The surface this binder covers on its target, an HTH arsR-type domain-containing protein, combines an early helical stretch with a late helix and the tip of the C-terminal tail. Much of it is hydrophobic, with polar and charged groups mixed in.

Target sequence: MKTPTMPMASELNLTTVCNALGDPVRMKIAHCLASSGEKNCSAFEVDHISKSTLSHHIKILREAGLIRPRIEGKQHFYSLRKEDLNSRFPGLVELILNTTEEYVH

Starting minibinder, 89 residues: SMRAEMVRIIKENGTPPSFFSDALPYLSKLLSPTKQIVRLAAYSQVFEEYQARGGGSDEQIEREARREERRALRRYNRAYRRFRGRRGR

Predicted complex (target, then binder):
Amino acid sequence: MKTPTMPMASELNLTTVCNALGDPVRMKIAHCLASSGEKNCSAFEVDHISKSTLSHHIKILREAGLIRPRIEGKQHFYSLRKEDLNSRFPGLVELILNTTEEYVH
Amino acid sequence: SMRAEMVRIIKENGTPPSFFSDALPYLSKLLSPTKQIVRLAAYSQVFEEYQARGGGSDEQIEREARREERRALRRYNRAYRRFRGRRGR
């Protein structure tokens, strides 16, 4: 059984979470998960990014406690920790949902 | 200003849950919500550092937060230009 490496909800830190979301690629990933639910990492539409760069961004989001991994065979799925984020940071998931990166910069 | 309001809320309420309840709904309605989260992170970082040290003057915290905010926005703008297709030409 794989041991989760994400922090507990009570351990979530505002600065760490906001720094993780303070990147256009990571915000796009977070928005995708917030609006569409669980996704395989290959389904993220970040066209100009190598697999290693995407893996780096995923690691930052996971370690900040924003996303939860689920491994099924060789596939890595991720979902937003909506319940924990809503409990610890009310309004944060709504902010992510309302972001449209094409129009907000 | 929103920067002054963020500093006031952080100082008066202390904890992130209260601050998010007060500020985040307003941030989601602004142009460039991601930039606002970058600014929030910078202020939260400086505030946490001073709390860990047992505090500091309001002027010192504000000055350091503005410095960190400028650095964070420069980093974000570079990353955004890469993301939006400066690489794609």
């Amino acid at each position: 059984m794989k041991t989760p490496t994400m922090p507990m909800a009570s351990e979530l830190n505002l600065t760490t979470v906001c720094n993780a979301l303070g990147d256009p690629v990571r915000m796009k990933i977070a928005h995708c998960l917030a609006s569409s639910g669980e996704k395989n990492c290959s389904a993220f539409e970040v066209d100009h990014i190598s697999k290693s760069t995407l893996s780096h961004h995923i690691k930052i989001l996971r370690e900040a406690g924003l996303i939860r991994p689920r491994i099924e065979g060789k596939q890595h799925f991720y979902s937003l920790r909506k319940e924990d984020l809503n409990s610890r940071f009310p309004g944060l998931v709504e902010l992510i949902l309302n972001t449209t990166e094409e129009y907000v910069h | 200003s929103m920067r002054a309001e963020m500093v006031r809320i952080i100082k008066e309420n202390g904890t992130p849950p209260s601050f998010f309840s007060d500020a985040l709904p307003y941030l989601s309605k602004l142009l460039s919500p991601t930039k606002q989260i970058v600014r929030l992170a910078a202020y939260s970082q400086v505030f946490e550092e001073y709390q860990a040290r047992g505090g500091g003057s309001d002027e010192q915290i504000e000055r350091e937060a503005r410095r960190e905010e400028r650095r964070a926005l420069r980093r974000y703008n570079r990353a955004y230009r890469r993301f939006r297709g400066r690489r794609g030409r």

Every structure and binding outcome here comes from computation, not experiment. Each variant is made from, and compared with, the best design so far: the incumbent. Replacements are always in the binder.

## Variant 1

Would Ser44→Asp/Tyr76→Phe be a step backward for this binder?

Prediction: Yes, binding worsens sharply.

In the starting binder, Ser44 on helix 3 hydrogen-bonds to target Thr15, while Tyr76 on helix 4 rests against target Gly22, Asp23, Pro24 and His105. The variant adds a charge at one site and removes a hydroxyl at the other. It cannot be placed reliably on the target, so the cause stays open.

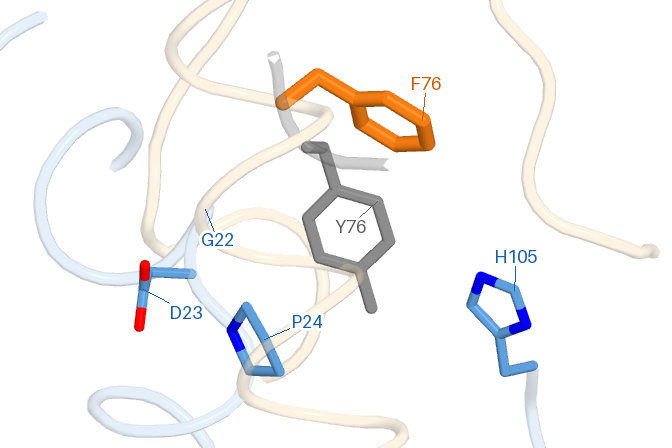
Tyr76→Phe overlaid on the earlier pose, with the old side chain gray, the new one orange, and target Gly22, Asp23, Pro24 and His105 blue. Dashes in these pictures mark polar contacts in a single prediction; the description keeps to bonds found in a majority of the models.

## Variant 2

Does the Pro17→Tyr/Ser32→Leu/Tyr80→Phe variant lose affinity for the target?

Prediction: Yes, a great deal.

The binder's Pro17 (helix 2) and Ser32 (a loop) only graze the target, while Tyr80 (helix 4) meets target Pro24 and His105. Extra bulk at the first two sites may fit badly, but no dependable complex emerges to confirm it.

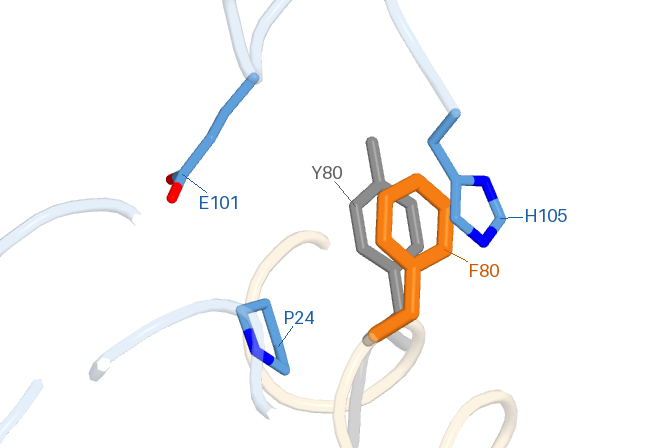
Tyr80→Phe overlaid on the earlier pose, beside target Pro24, Glu101 and His105.

## Variant 3

Would Lys35→Glu/Ser44→Leu strengthen the binder's grip?

Prediction: Yes, it strengthens binding, and this variant becomes the incumbent.

Leu44 trades serine's hydrogen bond for broader contact with target Leu14, Thr15 and Cys18, a plausible home for a nonpolar side chain. Glu35, also on helix 3, keeps lysine's contact with target His105 and adds Val104. The binder shifts too, bringing its Pro33 against target Asn98 and Thr99 and bonding its Thr34 to the backbone of target Thr100. Either replacement could be responsible.

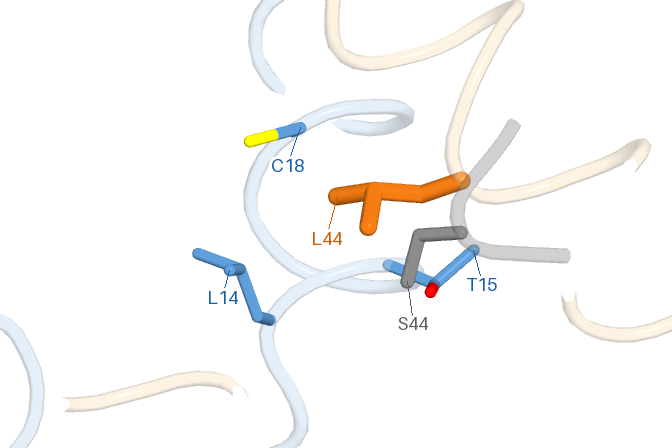
Ser44→Leu with target Leu14, Thr15 and Cys18.

## Variant 4

Is Gln36→Met/Arg87→Pro likely to improve, impair or maintain binding?

Prediction: Likely to maintain it, so the incumbent stays.

On helix 3, Met36 leans on target Leu95 just as glutamine does. Late in helix 4, Pro87 gives up arginine's salt bridge to target Glu101 and contact with His48, but escapes the like charge of Lys28. Binder Arg84 picks up a bridge to the same glutamate, which may compensate.

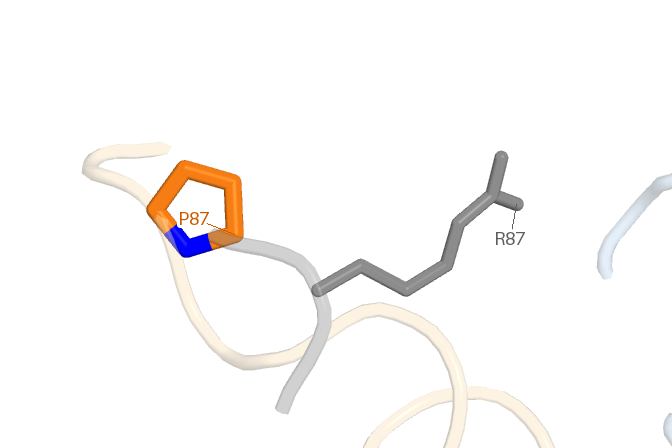
Arg87→Pro with the old binder overlaid on the new pose and no target residue near enough to draw.

## Variant 5

Does Arg39→Tyr/Leu44→Asp make this a weaker binder?

Prediction: No, a much stronger one, and both replacements carry forward.

On helix 3, Tyr39 keeps arginine's hydrogen bond to the backbone of target His105 and also packs against that residue. Asp44 lets go of target Cys18 but stays against Leu14 and Thr15, restoring a hydrogen bond to the threonine. Both changes look useful, though neither is isolated. Aspartate's success here casts suspicion on Tyr76→Phe in variant 1, albeit in a different background.

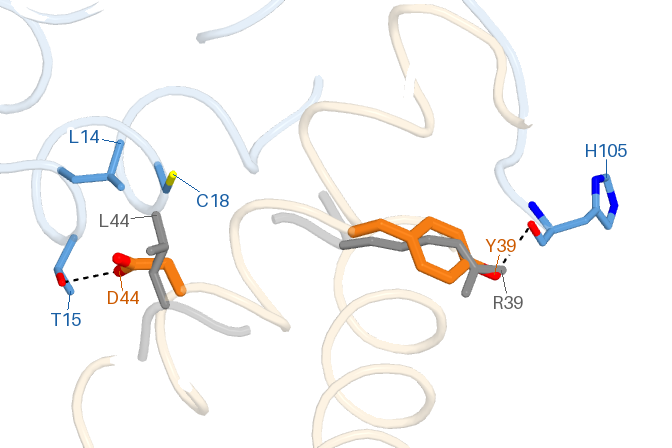
Leu44→Asp and Arg39→Tyr with target Leu14, Thr15, Cys18 and His105.

## Variant 6

Will Tyr39→Leu/Tyr76→Phe/Ala79→Met let the binder engage the target more strongly?

Prediction: No, far less strongly.

Leu39 loses tyrosine's hold on target His105. The incumbent's Tyr76 spans target Gly22, Asp23, Pro24, Met27 and Val104, whereas Phe76, in a shifted pose, only brushes Gly22. Nearby, binder Met79 retains alanine's contact with target Pro24. The lost tyrosines are therefore the likelier causes.

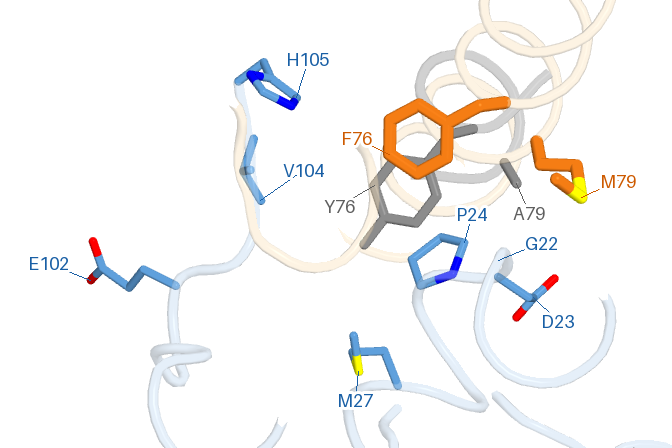
Tyr76→Phe and Ala79→Met with target residues including Gly22, Asp23, Pro24, Met27 and Val104.

## Variant 7

Would Leu40→Asp/Asn77→Leu set this binder back?

Prediction: Yes, a long way.

Binder Leu40 (helix 3) covers target Cys18, and binder Asn77 (helix 4) touches target Tyr103 while bonding to the backbone of Val104. The variant has no trustworthy pose. Plausibly, it puts charge at a nonpolar contact and removes an amide that the target's backbone needs as a partner.

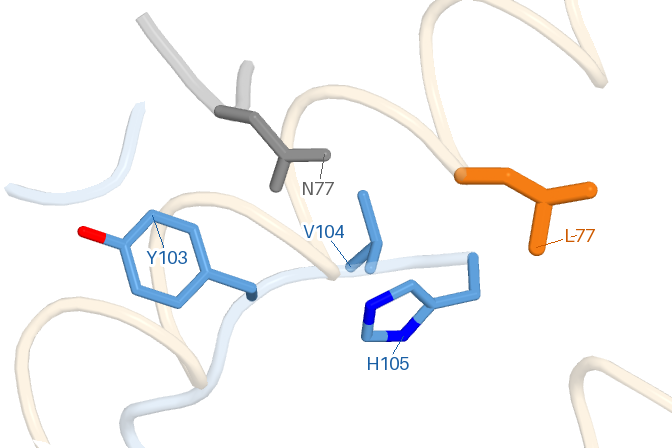
Asn77→Leu overlaid on the earlier pose, beside target Tyr103, Val104 and His105.

## Variant 8

Does the Leu40→Thr/Glu48→Ala/Arg87→Asn variant give up affinity?

Prediction: Yes, the loss is large.

No reliable complex forms in the model. The incumbent's Glu48 (helix 3) hardly reaches target Thr15, and its Arg87 is replaceable in variant 4. That points tentatively to position 40, where threonine offers target Cys18 less nonpolar surface and suits a helix less well than leucine.

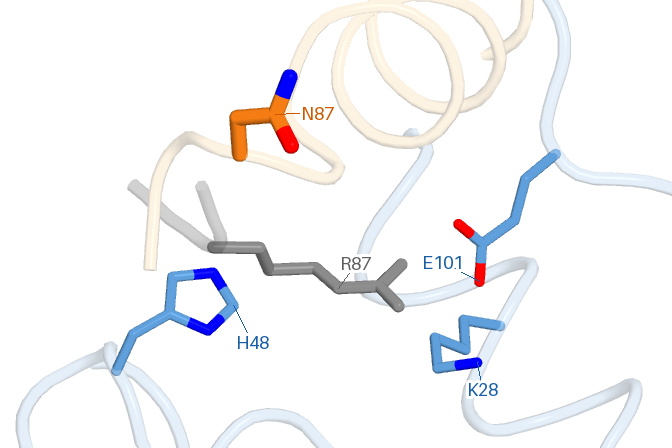
Arg87→Asn overlaid on the earlier pose, beside target Lys28, His48 and Glu101.

## Variant 9

Would Phe19→Ala/Pro33→Ala tighten the grip on the target?

Prediction: No, it weakens the grip greatly.

Binder Phe19 (helix 2) lies against target Leu14, a contact alanine cannot sustain. Binder Ala33 (helix 3) keeps proline's contacts with target Asn98 and Thr99 and adds Leu95. The missing aromatic ring is the simpler explanation, although binder Tyr39 also stops packing against target His105.

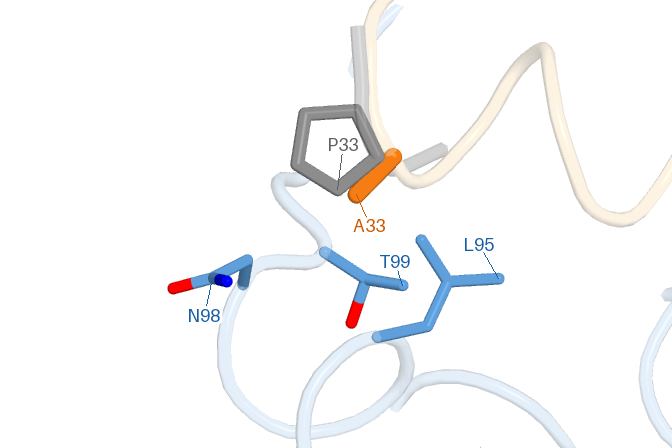
Pro33→Ala with target Leu95, Asn98 and Thr99.

## Variant 10

Should we expect Pro17→Glu/Phe83→Gly to improve, impair or maintain binding?

Prediction: Binding is likely maintained, and neither replacement is adopted here.

Binder Glu17 turns a simple contact with target Arg88 into a salt bridge. On helix 4, Gly83 abandons phenylalanine's contacts with target Val25, Lys28, Val46 and His48. A gain may offset a loss, or both may matter little.

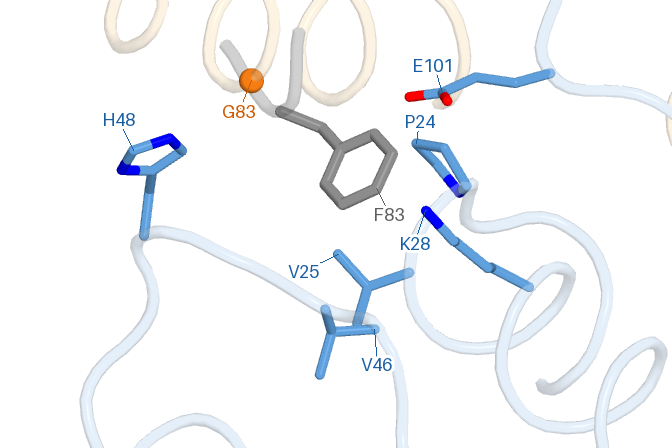
Phe83→Gly with target residues including Val25, Lys28, Val46 and His48.

## Variant 11

Does Tyr76→Leu/Arg84→Tyr/Arg86→Ser make for a weaker binder?

Prediction: Yes, far weaker.

All three sit on helix 4. The incumbent's Arg84 skims target Tyr103 and its Arg86 touches target His48, but Tyr76 has the broadest footprint. Leucine may be unable to replace that flat ring around target Gly22, though the variant's placement is too uncertain to tell.

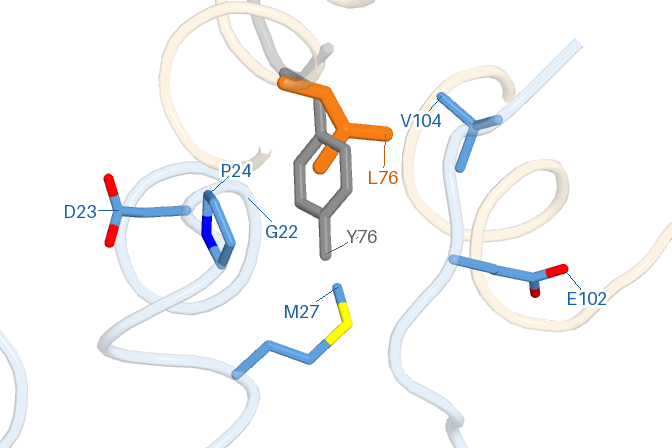
Tyr76→Leu overlaid on the earlier pose, with target residues including Gly22, Asp23, Pro24, Met27 and Val104.

## Variant 12

Will Glu35→Lys/Ile37→Lys help the binder engage more strongly?

Prediction: No, much less strongly.

On helix 3, Glu35 holds target Val104 and the backbone of His105, while Ile37 nestles among target Leu21, Met27 and Leu95. The variant yields no convincing pose. Since the starting binder already has Lys35, the likelier problem is burying a charge at position 37.

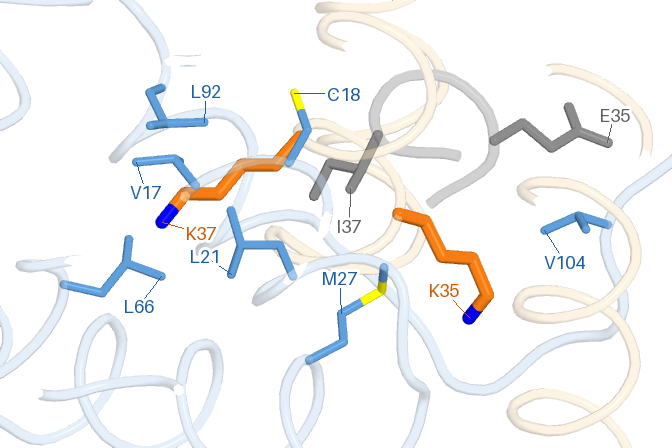
Ile37→Lys and Glu35→Lys overlaid on the earlier pose, with target residues including Cys18, Leu21, Met27 and Val104.

## Variant 13

Would Ser32→Tyr/Gln36→Tyr/Arg87→His be a step backward?

Prediction: Yes, binding worsens severely.

The incumbent's Ser32 hydrogen-bonds to target Glu102, its Gln36 touches target Leu95, and its Arg87 pairs with target Glu101. Two new tyrosines may crowd the interface, echoing the bulky replacement at position 32 in variant 2. Without a credible pose, that remains a guess.

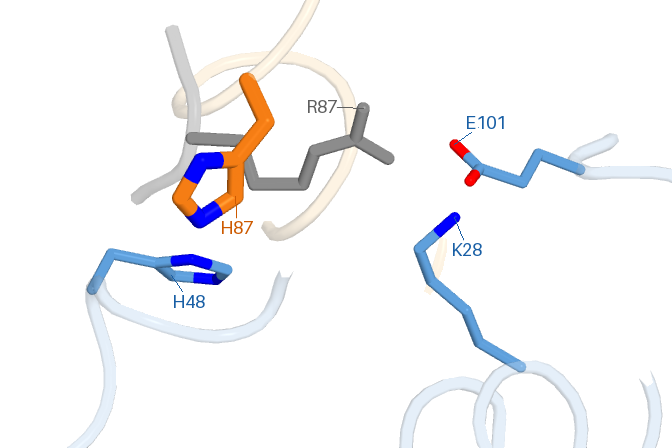
Arg87→His overlaid on the earlier pose, beside target Lys28, His48 and Glu101.

## Variant 14

Does the Glu48→Asp/Arg81→Leu variant lose affinity?

Prediction: Yes, heavily.

Binder Glu48 and Arg81 (helix 4) only graze target Thr15 and Tyr103, respectively, and neither replacement makes a lasting contact. Those small losses do not explain the result. The effect may be indirect: the binder shifts, and its Val38, Tyr39 and Asp44 lose packing against target Val104, His105 and Thr15.

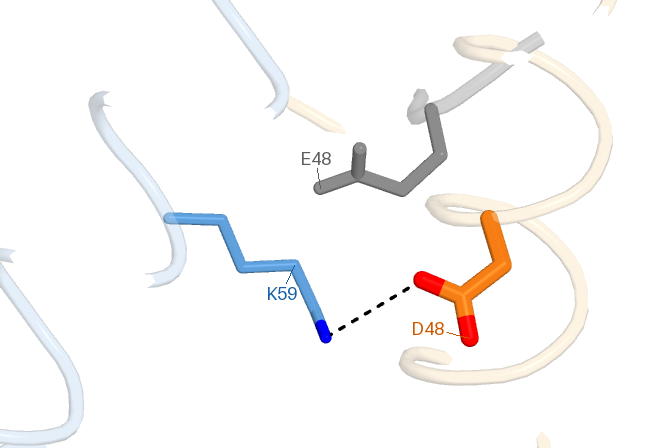
Glu48→Asp with the old binder overlaid on the new pose, beside target Lys59.

## Variant 15

Would Asn77→Leu/Tyr80→Phe give the binder a firmer grip?

Prediction: No, it weakens the grip.

Leu77 loses asparagine's contacts with target Tyr103 and Val104. Phe80 keeps target Pro24 but releases Glu101, Glu102 and Tyr103, including tyrosine's hydrogen bonds to the backbone. A looser hold on the target's tail probably explains the decline, and Leu77 also features in variant 7.

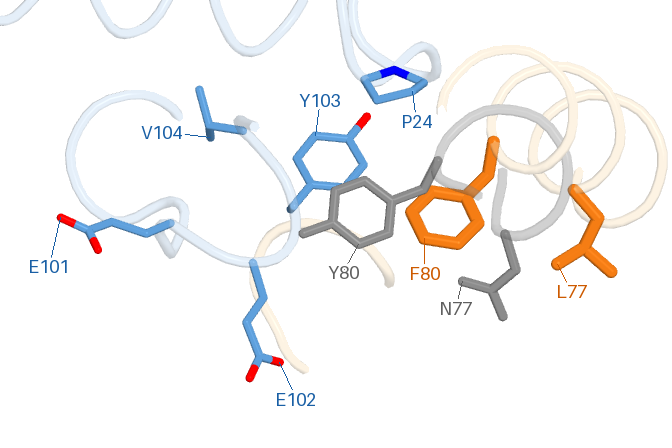
Tyr80→Phe and Asn77→Leu with target Pro24 and Glu101 through Val104.

## Variant 16

Is Pro17→Glu/Asp44→Ser/Tyr80→Leu likely to improve, impair or maintain binding?

Prediction: Likely to improve it, and all three replacements enter the incumbent.

Glu17 again replaces proline's contact with a salt bridge to target Arg88. Ser44, like aspartate, lies against target Leu14 and Thr15, now bonding to the latter through its own backbone. Leu80 loses tyrosine's hydrogen bonds yet keeps the packing against target Pro24 and Glu101 through Tyr103.

Credit cannot be divided, but the hydroxyl at position 80 appears dispensable. Variant 15 may suffer instead from lost packing or from losing binder Asn77.

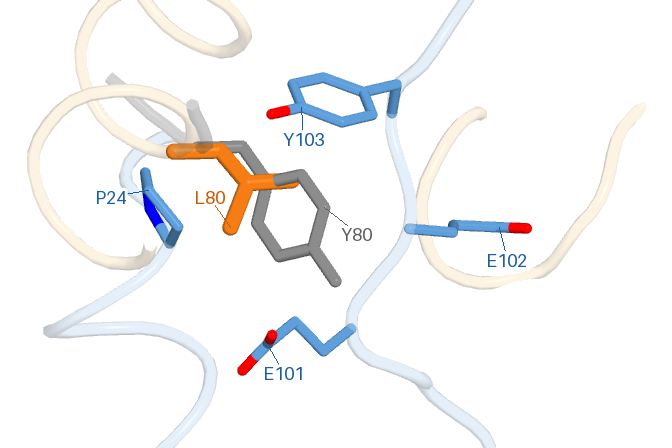
Tyr80→Leu with target Pro24, Glu101, Glu102 and Tyr103.

## Variant 17

Does Pro16→Asn/Arg87→Tyr make this a weaker binder?

Prediction: No, binding is about unchanged, and the incumbent stays.

On helix 2, Asn16 keeps proline's contact with target Leu14 and adds a hydrogen bond to its backbone. Tyr87 loses arginine's bridge to target Glu101 and contact with His48, along with the nearby like charge of Lys28. These effects may roughly cancel.

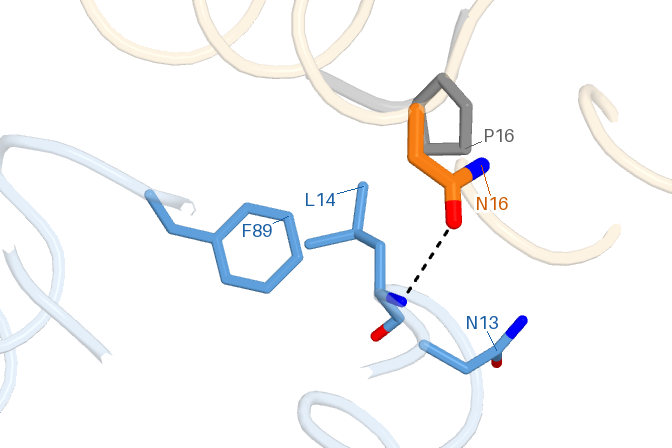
Pro16→Asn with target Asn13, Leu14 and Phe89.

## What this target wants

The best design is variant 16, predicted to bind far better than the start, with a confidently modelled interface. It carries Pro17→Glu/Lys35→Glu/Arg39→Tyr/Tyr80→Leu, and position 44 is back to serine.

Final sequence: SMRAEMVRIIKENGTPESFFSDALPYLSKLLSPTEQIVYLAAYSQVFEEYQARGGGSDEQIEREARREERRALRRYNRALRRFRGRRGR

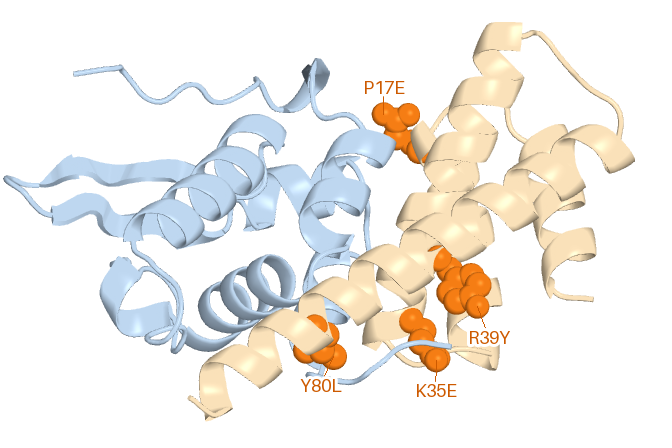
The final complex, with the target pale blue, the binder pale orange and side chains that differ from the start as orange spheres.

Because every variant combines replacements, preferences at single positions are inferences. The predictions favor a hydrophobic center: aromatic binder Phe19 and Phe20 against target Leu14, and aliphatic binder Ile37 among target Leu21, Met27, Leu95 and Ile96. They also favor tyrosine at binder position 76, across target Gly22 through Pro24. Every variant that replaces it fares far worse.

Along the target's tail, the favored binder offers hydrogen-bonding partners, mostly for backbone: Ser32, Thr34, Glu35, Tyr39 and Asn77. At binder position 80, leucine's packing seems sufficient. An acid at 17 complements target Arg88, while position 44 accepts serine, aspartate or leucine against target Thr15. Binder Arg87 appears replaceable.

The predictions argue against charge at binder position 37, polar replacements for Leu40, bulk at 32, leucine at 77, and stripping the rings from 19 or 39. They also counsel care at lightly touching positions such as 48 and 81, where a pair of replacements can move the whole binder.